The surface covered by this nanobody took in parts of the helices, strands and loops of the target, an IS110 family transposase (possibly a single domain of it). It offered a mix of hydrophobic side chains, charged groups and exposed backbone. Nothing was tested at the bench: all structures and effects on binding were predicted by a model.

Target sequence: MKYYSGLDVSLKETFISIVDEKGKIVKEEVVASESDAIAKCLLDQDKRYEVIGIESGQLSISMCKELRSFGLPVVCVDARHMAAALDFFRN

Starting nanobody, numbered sequentially along the chain: QVQLQESGGGLVQAGGSLRLSCAVSGITSPILDAYWYRQAPGKQRELVAIIDIFGATAYADSAKGRFTISRDNTKNTVYLQMDNLKPEDTAVYYCNAVDESGEYWGQGTQVTVSS

Predicted complex (target, then binder):
Amino acid sequence: MKYYSGLDVSLKETFISIVDEKGKIVKEEVVASESDAIAKCLLDQDKRYEVIGIESGQLSISMCKELRSFGLPVVCVDARHMAAALDFFRN
Amino acid sequence: QVQLQESGGGLVQAGGSLRLSCAVSGITSPILDAYWYRQAPGKQRELVAIIDIFGATAYADSAKGRFTISRDNTKNTVYLQMDNLKPEDTAVYYCNAVDESGEYWGQGTQVTVSS
């Protein structure tokens, strides 16, 4: 089963959604906007992620790099393309 | 003035390969993210591939394992290598690039895959 995740990073909190390859939401969680907290949540699911999307911005650029250091397949996506990317991840 | 020029499209038989190029000229800052979209007749434009500032990539399920997005920052050029092409890949392919000032679109290049 292939899984996908979207990260909505705010200053203090990050909303994590995990969906399967058919677009069904299998988990939603809010964690602190810290790379180790986000990585722990994602890795604790014991799932293989095909891609994890994070909306690009000043805060998310360093977060994207840090999350990749945990071995997570994170891609930064510009806000103007985020809607298309969400459809992309759900299909 | 920033301009994007797609090239490399054409007619190819199913199972064949094409390499699309997207040359960006006139920019004053580096390309951050780049995207390939496609639009088949009578359908909405859909995202095909993403490459971010760090070189990380993502693909639509219809493209995975067959398409590869890449970039050459020294030439300000983005590529889409398309292998094992299928008639369903027939579309106009559009390049989009983002820099700190905004986003830019090319005019598109036609890809036609015959059976």

At the start, binder Y35, Y37, N96, E103 and W105 gathered around target H81, while binder L47, I50 and A60 lay against target F88. In CDR2, binder D52 hydrogen-bonded to the backbone of target C76, and F54 rested on target I61, C64 and K65. Each mutant was made from, and compared with, the template, meaning the best design so far.

Introduced into this binder, A to R at position 56 with A to S at position 58 was a large predicted setback for binding. In CDR2, A56 had grazed target R68, V74 and V75, and A58 had rested on target V51. The mutant could not be placed confidently. An arginine beside target R68 may have brought crowding and repulsion, though the two mutations were not separated.

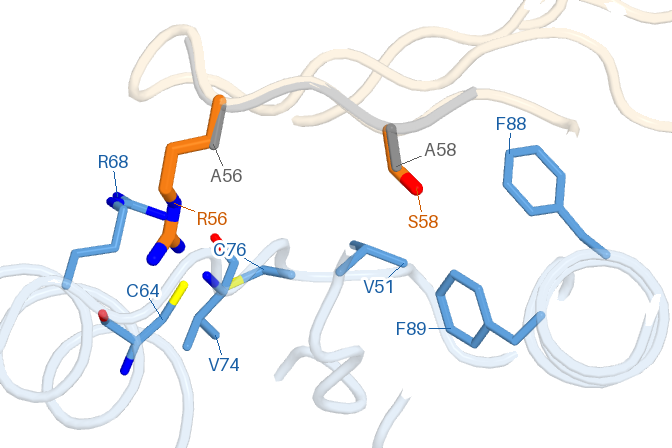
A56R and A58S laid onto the template's pose near target V51, R68 and V74, with old side chains gray, new ones orange and target residues blue. Throughout, dashed lines are the polar contacts of just the one model drawn; the description keeps to bonds found in a majority of the models.

Next came I to M at position 50 with E to Y at position 103, and the predicted outcome was a large loss of affinity. Binder I50 had lain against target F88, while E103 in CDR3 had leaned on target R80 and hydrogen-bonded to H81. No reliable pose emerged. Flexible methionine or bulky tyrosine could each have spoiled the fit.

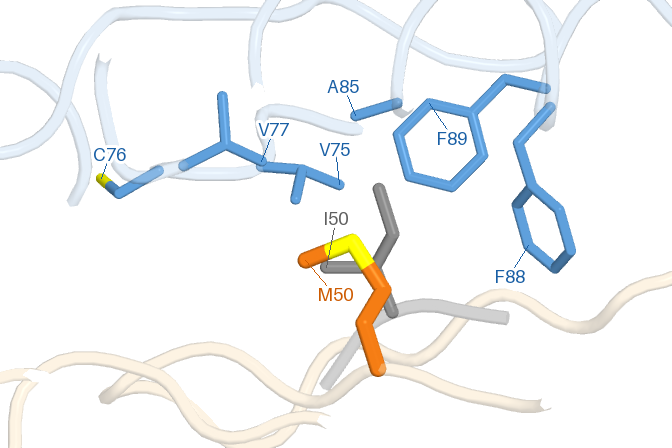
I50M, shown with target V77, A85, F88 and F89.

According to the model, D to Q at position 33 likely enhanced binding. In CDR1, D33 had hydrogen-bonded to the backbone of target D78, but at the price of bringing two negative charges together. Neutral, longer Q33 kept that bond, added one to target S56 and packed against C76. Less repulsion and more reach probably both helped. This mutant became the template.

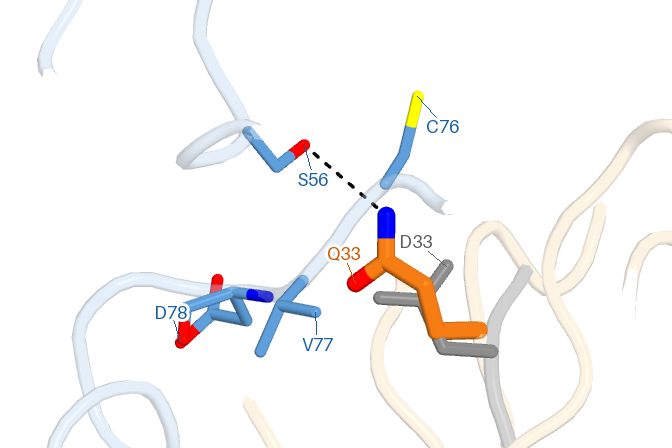
D33Q, shown with target S56, C76, V77 and D78.

Y to F at position 59 left the nanobody about as good a binder in the prediction. Both rings only brushed target F88, so the hydroxyl seemed to contribute little. The template kept Y59.

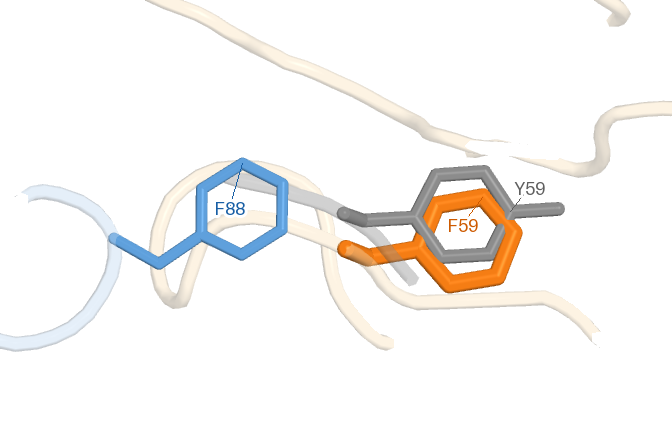
Y59F, shown with target F88.

Placed in the template, D to L at position 52 with F to R at position 54 was a major setback for modelled binding. Here binder D52 had formed a salt bridge with target R68, packed on V75 and C76, and bonded to the C76 backbone. Binder F54 had covered target I61, C64, K65 and R68. The model found no convincing pose. Leucine could not make aspartate's polar contacts, and arginine put a positive charge near two others, so either may have been responsible.

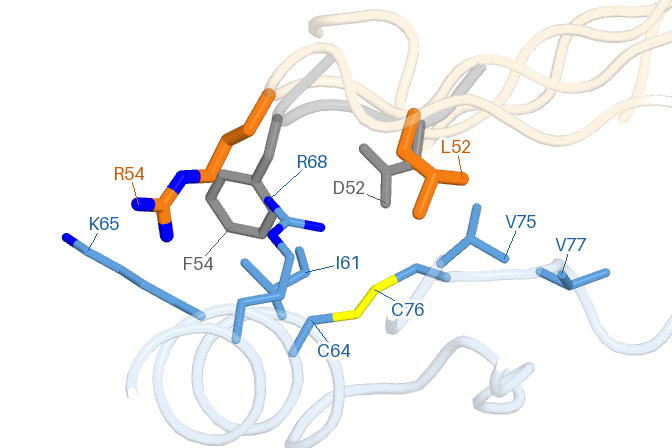
D52L and F54R laid onto the template's pose near target I61, K65, R68 and C76.

For A to Y at position 58, the predicted outcome was a loss of affinity. Binder A58 sat against target F88 in this template, and with tyrosine the pose became uncertain. A space that suited a methyl group probably had too little room for a ring.

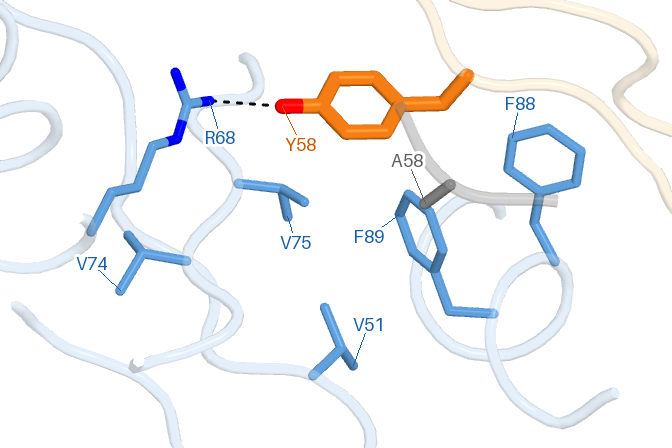
A58Y, shown with target V51, V75, F88 and F89.

By the model's account, Y to F at position 35 with G to Q at position 102 likely diminished binding greatly. Binder Y35 had hydrogen-bonded to the backbone of target D78 and packed on H81, whereas G102 had scarcely reached target R80. The mutant had no dependable pose. Losing the tyrosine hydroxyl was a plausible cause, but so was replacing a flexible glycine.

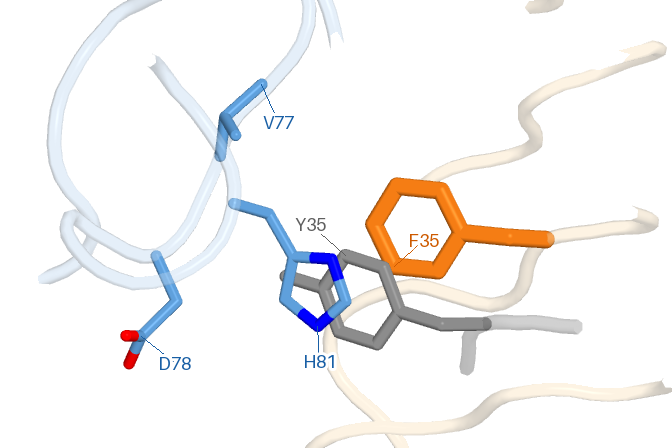
Y35F, shown with target V77, D78 and H81.

D to F at position 52 with V to N at position 98 left a much weaker predicted binder. The pair removed the carboxylate that met target R68 and the C76 backbone, along with the valine that rested on target D78. No confident placement was found. A large nonpolar ring seemed ill suited to aspartate's role, although N98 may have shared the blame.

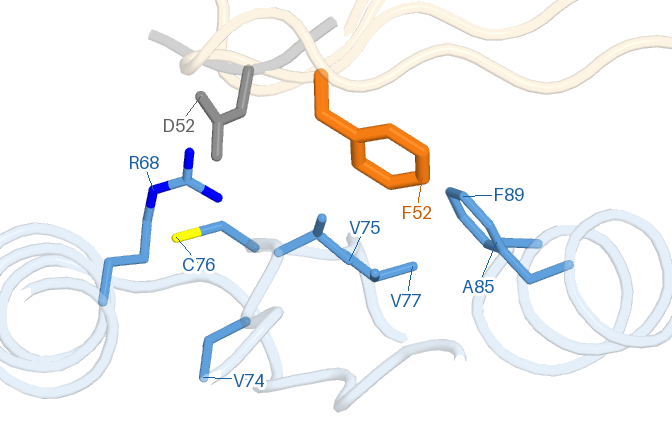
D52F, shown with target R68, V75, C76 and V77.

Introduced alone, Y to I at position 35 was a severe setback for computed binding. The model could no longer settle on a pose. Isoleucine had neither a hydroxyl for the backbone of target D78 nor a flat ring to lay against H81, which suggested that hydrophobicity alone was not enough here.

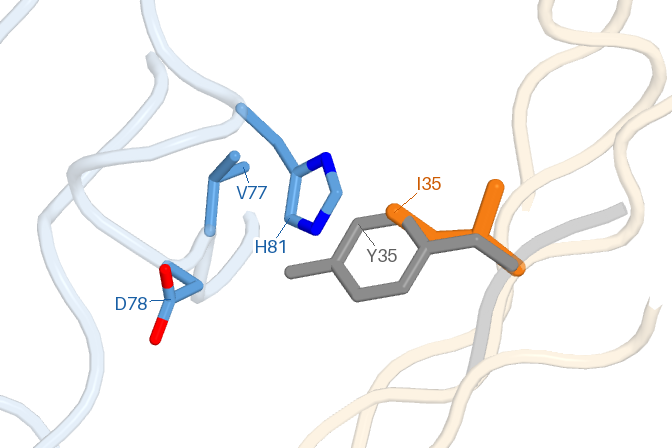
Y35I, shown with target V77, D78 and H81.

With A to V at position 56, the prediction was a loss of affinity. Binder A56 had packed on target R68, and valine kept that contact while adding V75. The contacts did not explain the loss, though a branched side chain may have been awkward in this close fit.

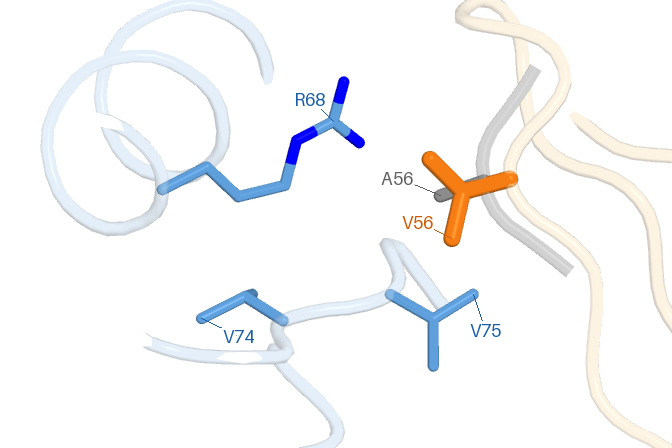
A56V, shown with target R68, V74 and V75.

The model indicated that L to F at position 32 with Q to L at position 33 likely weakened binding sharply. Binder L32 had made no lasting contact, but Q33 had hydrogen-bonded to target S56 and the D78 backbone. The mutant gave no trustworthy pose. Leucine could form neither bond, and the larger F32 might also have disturbed CDR1.

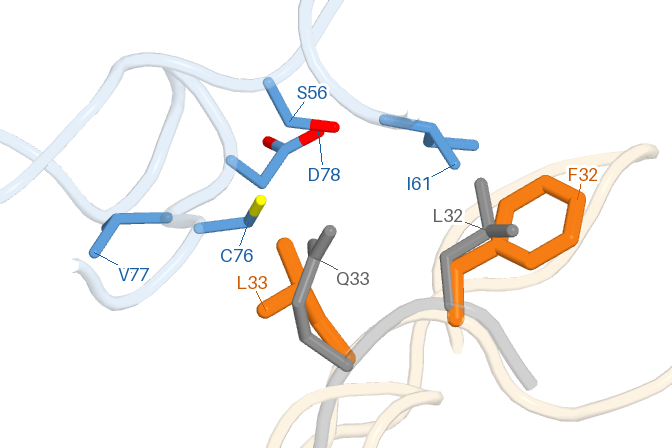
L32F and Q33L laid onto the template's pose near target S56, C76 and D78.

F to Y at position 54 with E to Q at position 103 left a much stronger predicted binder. Y54 stayed on target I61 and K65 but no longer packed on C64 or R68. Q103, like the glutamate, leaned on target R80 and hydrogen-bonded to H81, so those contacts evidently needed no negative charge.

Elsewhere, binder I50 gained packing on target V77, and binder D61 formed a salt bridge with target R90, which also came near the like charge of binder K64. The bond from binder Q33 to the target D78 backbone disappeared, as did the salt bridge from binder D52 to target R68. The gain may have come from a small reseating of the whole nanobody, and neither mutation could be credited alone. This mutant became the template, carrying Q33, Y54 and Q103.

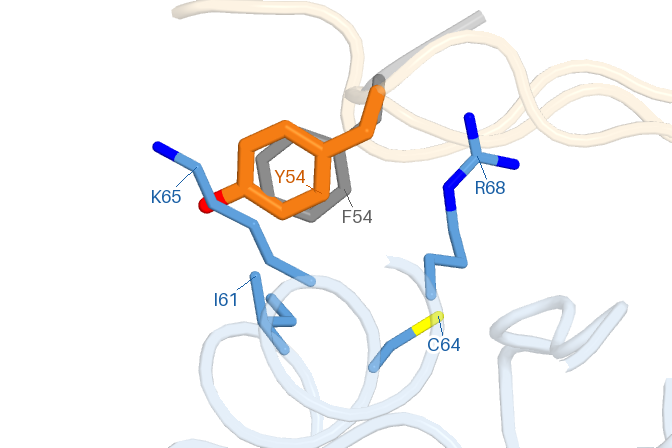
F54Y, shown with target I61, C64, K65 and R68.

In this template, G to F at position 55 with G to L at position 102 was a large setback for predicted binding. G55 had grazed target R68, but F55 found no stable partner, and L102 only skimmed target R80, as glycine had. Binder Q33 regained its bond to the D78 backbone, while the contacts with target V77 and R90 made by binder I50, D61 and K64 were lost. One or both glycines may have permitted a loop shape that larger residues could not adopt.

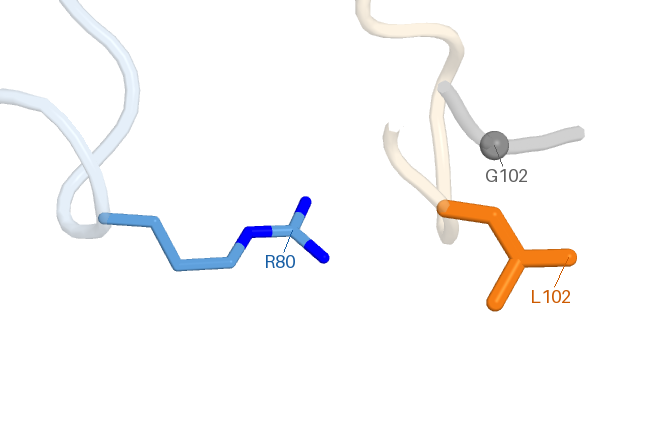
G102L, shown with target R80.

For Y to L at position 35, the computed outcome was a steep loss of affinity. Leucine still packed on target H81 but could not bond to the D78 backbone. Binder Q33 picked up a bond to that backbone and packing on target V77, while binder D61 lost its salt bridge to target R90. Together with the isoleucine mutant, this suggested that the site favored both tyrosine's reach and its hydroxyl.

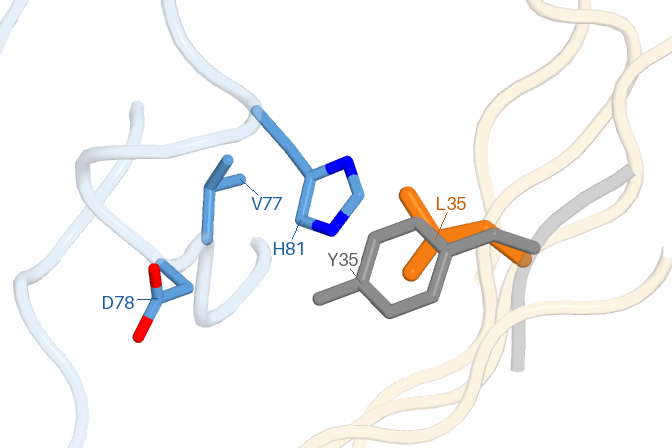
Y35L, shown with target V77, D78 and H81.

Going by the model, I to L at position 53 with G to D at position 102 likely diminished binding. Position 53 stayed at the fringe of target I61. D102 made a new salt bridge with target R80, and binder D52 recovered its bridge with target R68. However, binder I50 left target V77 and binder D61 left target R90. The added charge pairs apparently did not make up for the altered fit.

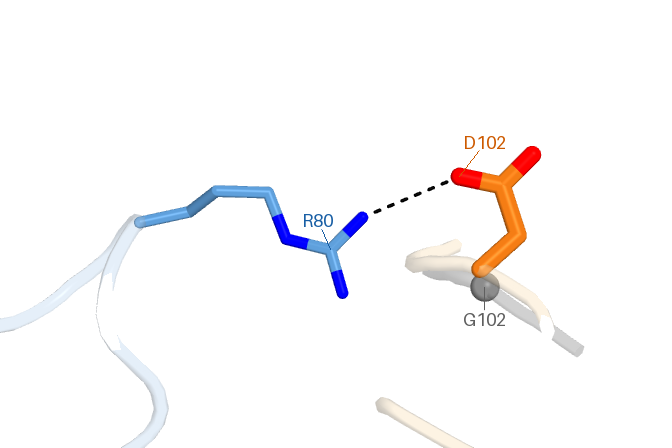
G102D, shown with target R80.

D to S at position 52 left a far weaker binder in the model. Binder D52 had packed on target V75 and hydrogen-bonded to the C76 backbone, and with serine no pose was convincing. Though polar, serine was probably too short or too poor a substitute for the carboxylate. This single mutation showed that D52 mattered even in a template lacking the R68 salt bridge.

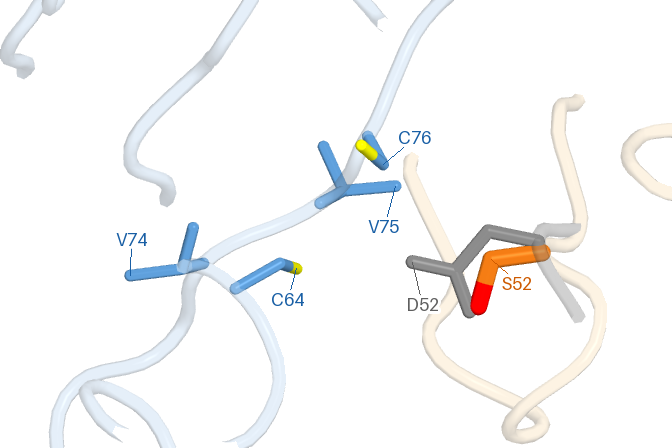
D52S laid onto the template's pose near target V74, V75 and C76.

Introduced together, D to L at position 52 and Y to R at position 59 were a heavy setback for expected binding. Binder Y59 had only brushed target F88, whereas D52 had held the backbone of target C76. The pose was again unresolved. Every mutant lacking D52 had fared this way, making leucine the likelier cause, though R59 was not tried alone.

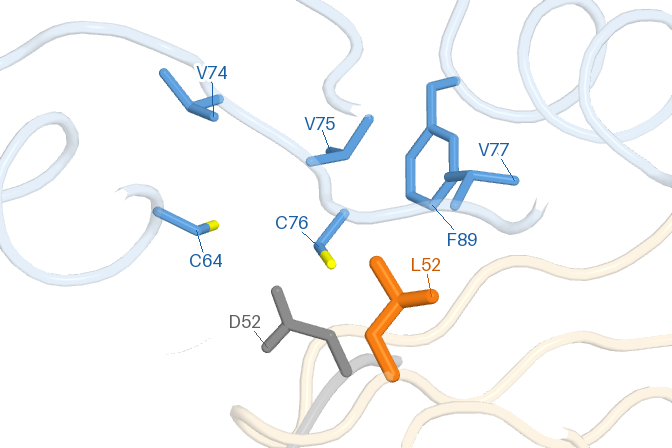
D52L, shown with target V74, V75, C76 and V77.

For L to N at position 32, the predicted outcome was a large loss of affinity. Neither residue held a steady contact with the target, so direct contacts did not explain it. Binder D52 regained target R68, but binder I50 lost target V77 and binder D61 lost target R90. The leucine may have supported the shape of CDR1 from within the nanobody.

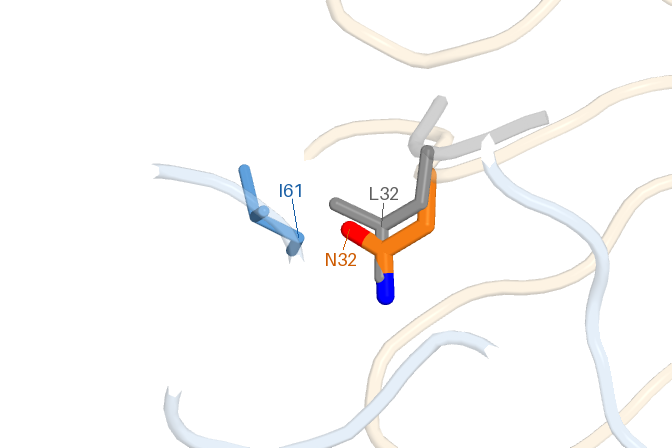
L32N, shown with target I61.

The best design overall carried D to Q at position 33, F to Y at position 54 and E to Q at position 103. It had a confidently modelled interface and was predicted to bind far better than the starting nanobody.

Final sequence: QVQLQESGGGLVQAGGSLRLSCAVSGITSPILQAYWYRQAPGKQRELVAIIDIYGATAYADSAKGRFTISRDNTKNTVYLQMDNLKPEDTAVYYCNAVDESGQYWGQGTQVTVSS

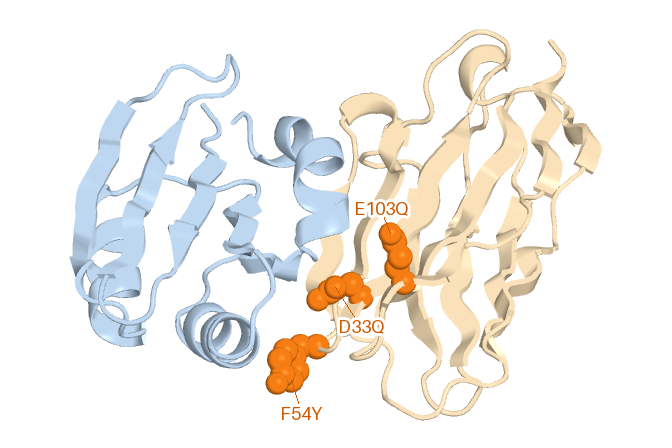
The whole final complex, with the target pale blue, the binder pale orange and the side chains that differ from the start as orange spheres.

The predictions favored a binder that met the target's exposed backbone with well-placed polar groups: aspartate at 52 for target C76 and tyrosine at 35 for target D78. Beside them, neutral glutamine at 33 reached target S56 without repelling D78. Tyrosine at 54, on target I61 and K65, and glutamine at 103, on target R80 and H81, were favored as a pair. Binder Y37 and N96 also held target H81, hydrophobic L47, I50 and A60 covered target F88, and binder D61 paired with target R90, although these were not probed individually.

The predictions also favored small alanines at 56 and 58 and leucine at 32, while 59 tolerated either tyrosine or phenylalanine. Glycines at 55 and 102 seemed safest left alone, though they were only changed alongside other positions. The things to avoid were replacing D52 or Y35, placing a negative charge next to target D78, adding bulk where alanine already fitted, and counting on an extra salt bridge to make up for contacts lost elsewhere.